# Side-chain swaps in a nanobody against 8-oxo-dGTP diphosphatase

The target was 8-oxo-dGTP diphosphatase from Micrococcales, an enzyme that hydrolyzes an oxidized nucleotide. The site combined strands bearing adjacent glycines, a glutamate-rich helix and loops carrying aromatic side chains.

Target sequence: MSQALEGGGCQIILVAADGAVLLQLRDDKDWIPYPGMWAVPGGMLEPGESPLDCIVREVREELGVDLAPEVVVHLETVVRSYGVEHTFTAPLDVPADEIVLTEGQRVDWFTPEQVAQMHLAYEDDDVLAAFFAARA

Starting nanobody: EVQLVESGGGLVQPGGSLTLSCAASGFIFRFWDMAWYRQAPGKKRELVAGVSIDDTTGYMDSVKGRFTISRDNAKNSVYLQMNSLRAEDTAVYYCAAVDVRTDRPMYWGQGTLVTVSS

Here is the predicted structure of the unmutated complex.
Amino acid sequence: MSQALEGGGCQIILVAADGAVLLQLRDDKDWIPYPGMWAVPGGMLEPGESPLDCIVREVREELGVDLAPEVVVHLETVVRSYGVEHTFTAPLDVPADEIVLTEGQRVDWFTPEQVAQMHLAYEDDDVLAAFFAARA
Amino acid sequence: EVQLVESGGGLVQPGGSLTLSCAASGFIFRFWDMAWYRQAPGKKRELVAGVSIDDTTGYMDSVKGRFTISRDNAKNSVYLQMNSLRAEDTAVYYCAAVDVRTDRPMYWGQGTLVTVSS
Repeated sequence: MSQALEGGGCQIILVAADGAVLLQLRDDKDWIPYPGMWAVPGGMLEPGESPLDCIVREVREELGVDLAPEVVVHLETVVRSYGVEHTFTAPLDVPADEIVLTEGQRVDWFTPEQVAQMHLAYEDDDVLAAFFAARA
Repeated sequence: EVQLVESGGGLVQPGGSLTLSCAASGFIFRFWDMAWYRQAPGKKRELVAGVSIDDTTGYMDSVKGRFTISRDNAKNSVYLQMNSLRAEDTAVYYCAAVDVRTDRPMYWGQGTLVTVSS
């Protein structure tokens, strides 16, 4: 498929050597979806942008991290309420306090056990459950 | 190319009403949250109202009960009904397309001026 599905978003499971994943806390505003909930990092595709370019851009913009595209692995593409969602994974071993954030953002590392006890935004509960099951 | 084109601004007396419109093109409108921001002279641009892809709405405190945001996905348009206008509502009003995952406004219109004066 030479043309990526137009529109939609991309997200990434950034995983540390110990298996923890990086999550981002959403703003707690009453008019946005899933306010105050944790989610995997991601964002919307810009016109003409490939899903891979999108996720590399989003990680740089949101986390200040320059991922090498060759370490980014595509996991799945599924339909969501905001269009098609492209899910990737990549290794990252950076302490949360060394991640450069835009104003108002929070990130932290969560173990698979911690994630299992959380209620996450979007379908991220299901995405991460499948990710952890595949690596078990 | 992404375009957001605002219209409906103008001069209105205190207590009056205006409807702002924003026509969108160049992106898949129904997948984006939409918002109105405003900027008065010498002030920072501030969020006025937002409408999500599931039609949930929210408003800054000073406009609650007076302003109503709505979207029409069939027309790729978002609207701001402004009632009971006050002098402090004077500003340039901007339409924005907001990324549903990051909540960051990514695309902006050129703005439409609203002046509330006797």

All structures were computer models, and effects on binding were predicted from them rather than measured. Numbering is sequential along each chain and follows no antibody scheme. Each mutant was built on and compared with the current lead, the best design up to that point.

## W32->I

In the starting nanobody, W32 of CDR1 rested against target M44. The swap to isoleucine was predicted to be harmful. The mutant could not be placed reliably on the target, so any explanation is tentative, but the smaller side chain may have covered the methionine poorly.

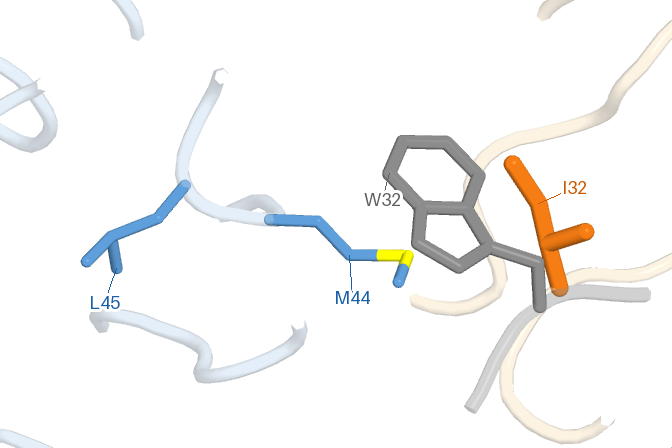
W32->I near target M44 and L45, with the old side chain gray, the new one orange and target residues blue. Here and below, any dashes link polar atoms that lie close in one sampled model; some don't hold up in repeat predictions, and the text doesn't count them.

## D33->I and M106->K

Binder D33 in CDR1 touched target W31, while M106 in CDR3 lay against target E46. Together the swaps gave a predicted gain, and this mutant became the current lead. I33 offered the tryptophan a nonpolar partner, and K106 formed salt bridges with target E46 and E61, despite the enzyme's nearby R57. Either match could have contributed.

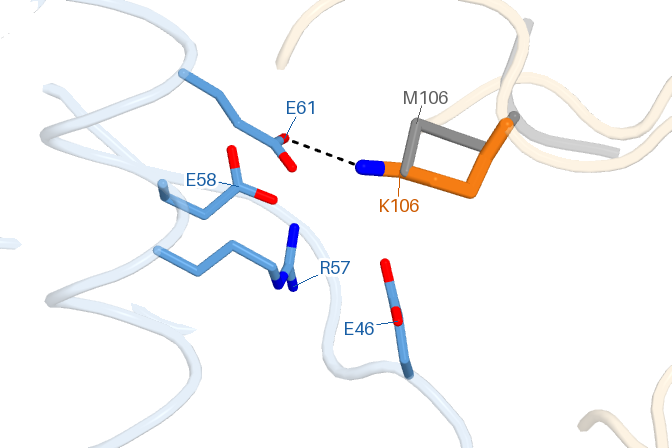
M106->K among target E46, R57, E58 and E61.

## R101->W

R101 in CDR3 lay across target G42 and G43, hydrogen-bonded to the enzyme's Q11 and Y82, and paired with its E85. Tryptophan was predicted to be harmless but no better, and was not kept. The ring lost the salt bridge, retained a bond to Q11 and reached target G9 and M44, so added packing may have offset the missing charge.

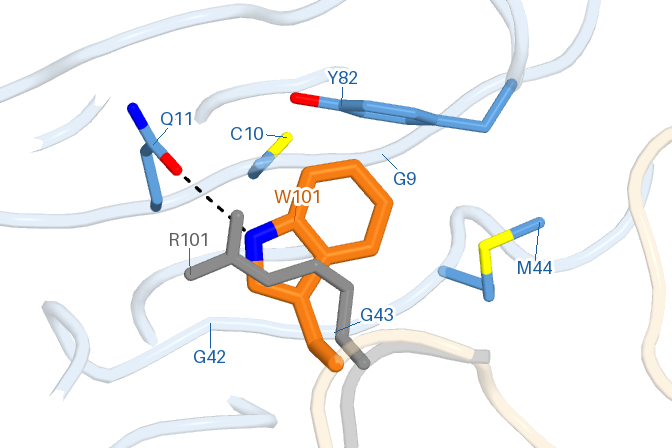
R101->W with target G9, Q11, G42, G43, M44 and Y82.

## G58->S and K106->M

G58 in CDR2 only grazed target W31, whereas K106 bridged target E46 and E61. This pair of swaps brought a large predicted loss. S58 met W31 and hydrogen-bonded to target D30, but M106 merely touched E46. Losing the salt bridges was a plausible cause, although the serine's effect could not be separated.

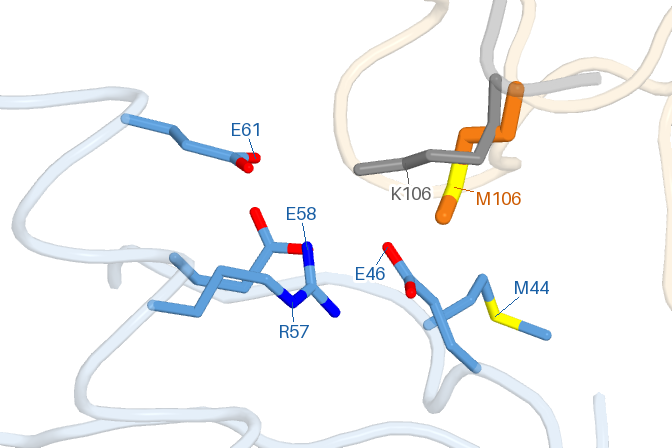
K106->M near target M44, E46, R57, E58 and E61.

## V51->I

V51 in CDR2 had only marginal contact with target W31. Isoleucine left predicted binding about the same and was not carried forward. It hardly reached the tryptophan either, which probably explains why an extra carbon mattered so little.

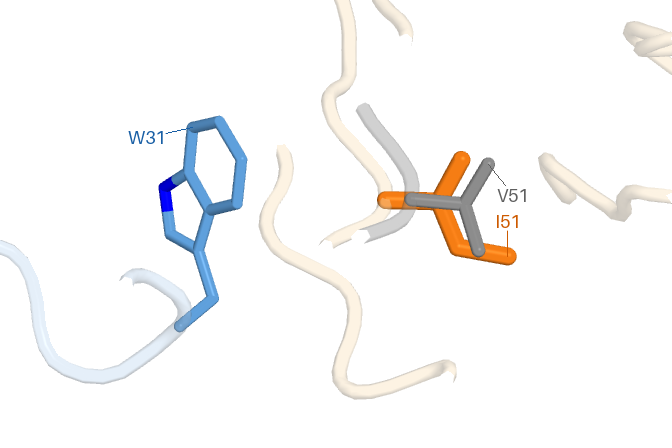
V51->I beside target W31.

## D99->Y and R104->E

In CDR3, D99 hydrogen-bonded to the backbone of target M44, and R104 formed a salt bridge with target E62. The double swap was predicted to be very harmful. No dependable binding arrangement emerged. Tyrosine may have crowded the strand, or glutamate may have been repelled by the acidic helix.

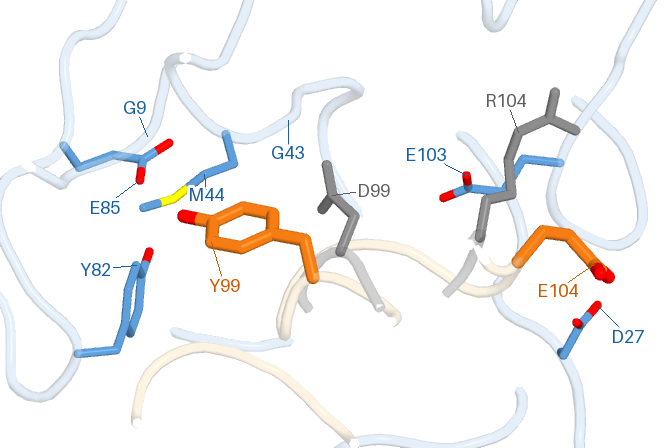
D99->Y and R104->E with target residues including D27, G43, M44 and E103.

## I33->V and G50->M

Binder I33 leaned on target W31, which G50 in CDR2 scarcely reached. The result was a predicted loss. M50 now met the tryptophan, V33 had no consistent partner, and binder V100 lost its backbone hydrogen bond to target R26. Redistributing bulk around the tryptophan may therefore have disturbed CDR3.

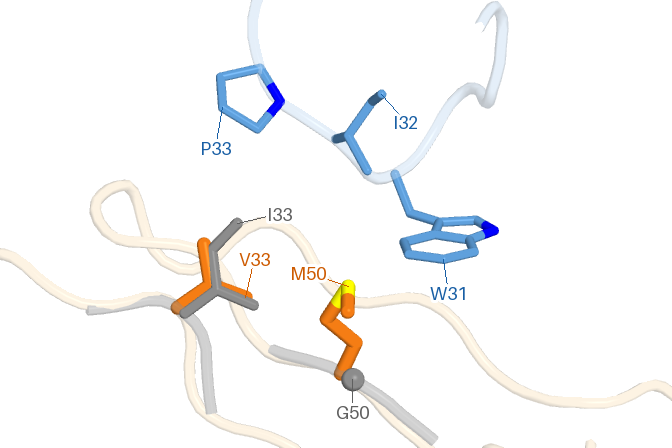
I33->V and G50->M near target W31, I32 and P33.

## R101->K

Binder R101 paired with target E85 and hydrogen-bonded to the enzyme's Q11, Y82 and V40 backbone. Lysine was predicted to be helpful and joined I33 and K106 in the current lead. It preserved the salt bridge and the Y82 bond, gave up those to Q11 and V40, and touched target M44. Its compact charged tip may have fitted more easily than arginine's broad guanidinium group.

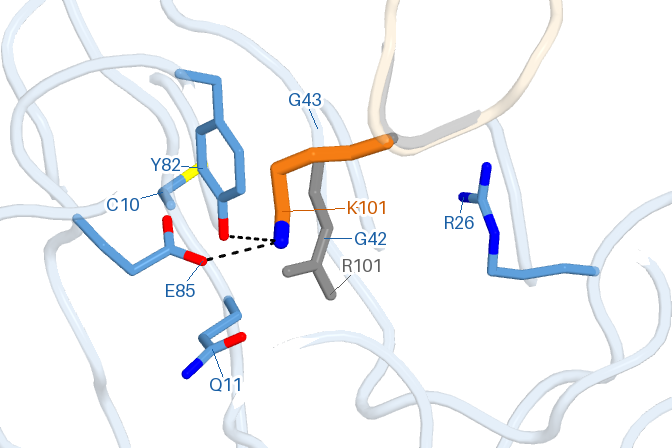
R101->K among target Q11, R26, G42, G43, Y82 and E85.

## K101->V

Binder K101 ran past target G42, G43 and M44 to bond with Y82 and E85. Shortening it to valine caused a large predicted loss. The packing partners remained, but the salt bridge and side-chain hydrogen bond disappeared. Unlike tryptophan, valine was presumably too small to compensate.

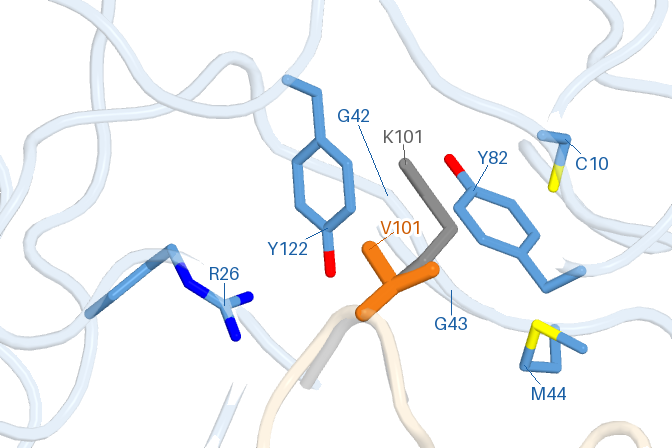
K101->V with target R26, G42, G43, M44 and Y82.

## T56->E and K101->F

T56 in CDR2 touched target W31, and K101 supplied the countercharge to target E85. Swapping both was predicted to be harmful. E56 still met the tryptophan, while F101 reached target G9 but lacked lysine's polar bonds. That deficit may have mattered, as may the new negative charge at binder position 56.

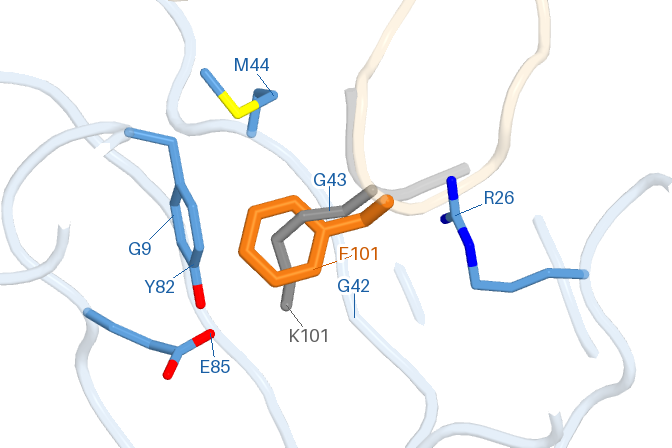
K101->F near target G9, G42, G43, M44, Y82 and E85.

## G50->D

Binder G50, having no side chain, only brushed target W31. Aspartate was predicted to be strongly harmful. It pressed against the tryptophan, which lost contact with binder I33 and S52. The carboxylate probably intruded on space the ring needed, and would also have been costly to shield from water.

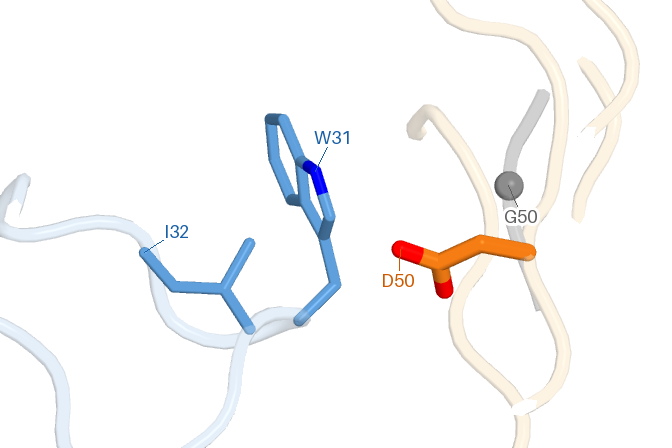
G50->D beside target W31 and I32.

## Y107->W

Y107 in CDR3 made glancing contact with target E46 and P47. Tryptophan produced a predicted gain and was carried into the current lead. It settled against P47, while binder R104 and K106 gained packing against target E62 and E46, respectively. The larger ring likely covered the proline better and may have steadied its neighbors.

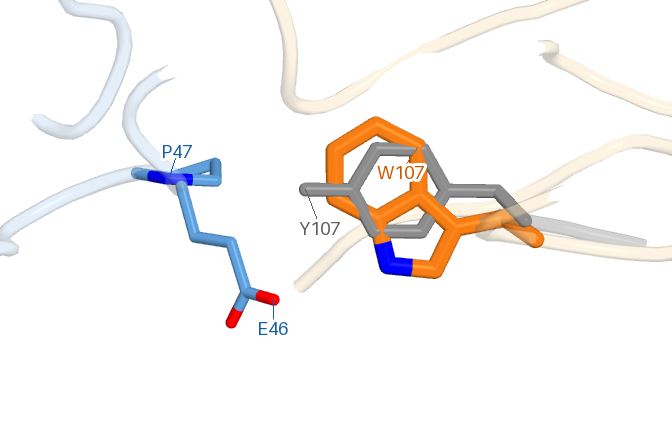
Y107->W next to target E46 and P47.

## K101->M and D103->Y

In CDR3, K101 and D103 formed salt bridges with target E85 and R26, respectively. A large predicted loss followed their replacement. M101 kept similar packing, and Y103 lay along the target loop around W31, but neither bridge survived. The missing charges were the likely cause, in unknown proportions.

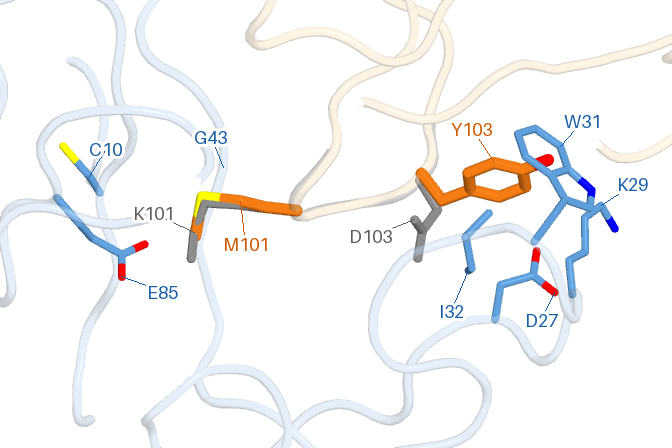
K101->M and D103->Y with target D27, K29, W31, I32, G43 and E85.

## T102->N

Binder T102 in CDR3 sat against target E62. Asparagine was predicted to be harmless, with no clear advantage, so the current lead kept threonine. N102 added hydrogen bonds to target E58 and the G42 backbone. These may only have repaid the cost of stripping water from the amide.

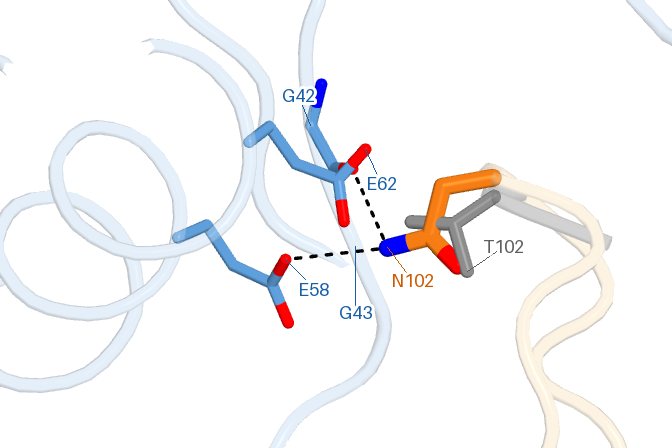
T102->N among target G42, G43, E58 and E62.

## V51->Y and D103->Y

Binder V51 skimmed target W31, while D103 paired with target R26. Tyrosine at both positions was predicted to be very harmful. Y51 found no lasting contact, and Y103 hydrogen-bonded to R26 and the backbone of target P33. Neutral bonds may have been a poor substitute for the salt bridge, though Y51 could also have strained the nanobody itself.

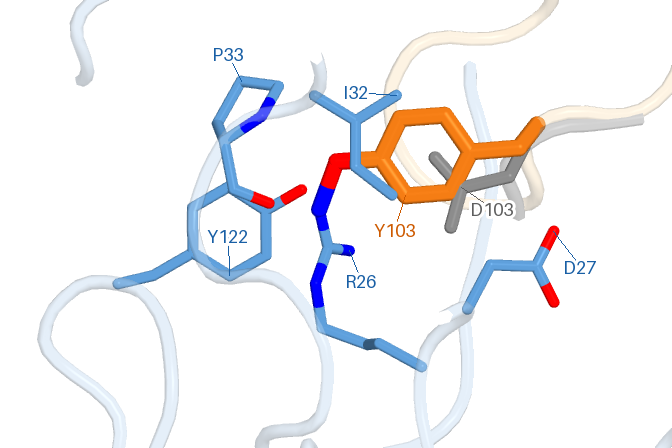
D103->Y near target R26, D27, I32, P33 and Y122.

## G50->S

Binder G50 lay at the fringe of target W31. Serine gave a predicted loss, milder than aspartate's. S50 and binder L47 and V98 now touched the tryptophan, while binder T56 lost it. Even a small, neutral side chain apparently upset the fit around this ring.

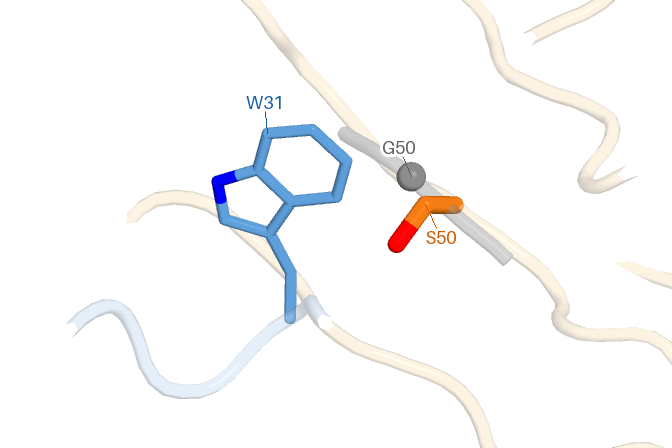
G50->S beside target W31.

## F31->Y and S52->F

F31 in CDR1 contacted target G7, Y82 and G83, while S52 in CDR2 hardly touched target W31 and P33. The combination was predicted to be harmful. Y31 lost the G7 contact, and F52 spread over target W31, I32 and P33 as binder I33 and T56 parted from the tryptophan. Crowding was a plausible cause, but neither swap was tested alone.

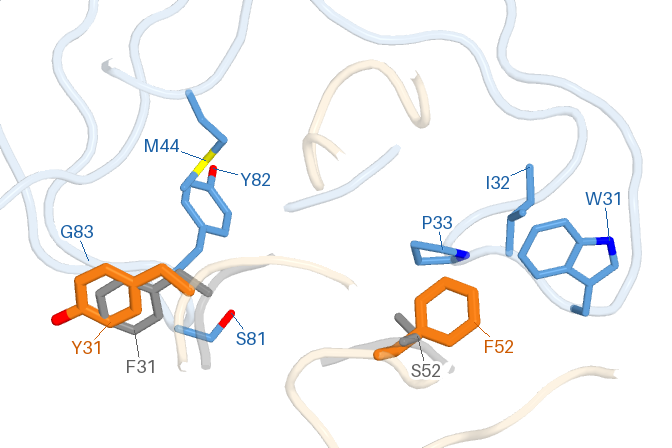
F31->Y and S52->F with target W31, I32, P33, Y82 and G83.

## D33->I, R101->K, M106->K and Y107->W together

The best design of the series carried these four swaps. It showed a large predicted gain over the start, and its interface was modelled with confidence.

Final nanobody: EVQLVESGGGLVQPGGSLTLSCAASGFIFRFWIMAWYRQAPGKKRELVAGVSIDDTTGYMDSVKGRFTISRDNAKNSVYLQMNSLRAEDTAVYYCAAVDVKTDRPKWWGQGTLVTVSS

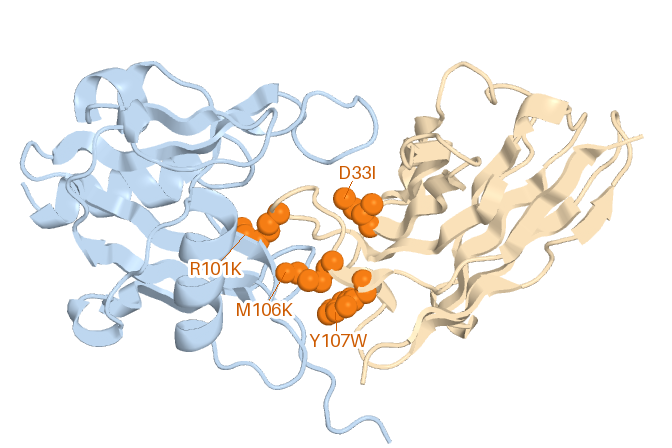
The final complex, with the target pale blue, the binder pale orange and side chains that differ from the start as orange spheres.

## What the target wants from a binder

The predictions favored an interface carried mainly by CDR3. Binder D99 hydrogen-bonded to the backbone of target M44, and the V100 backbone to target R26 and Y122. Binder position 101 did best with lysine, long enough to cross the glycines and pair with target E85, while arginine and tryptophan were serviceable. The favored designs also matched charges elsewhere, setting binder D103 against target R26, R104 against target E62, and K106 against target E46 and E61, although these positions were varied only in double mutants.

Around this center, the models favored nonpolar contacts: binder W32 on target M44, W107 on target P47 and, less certainly, I33 on target W31, with glycine at binder position 50 leaving room for that ring. They argued against adding a side chain at 50, shrinking binder W32, placing a short nonpolar residue at 101, or combining swaps that removed CDR3 salt bridges. Extra contacts alone did not ensure a predicted gain, especially around target W31.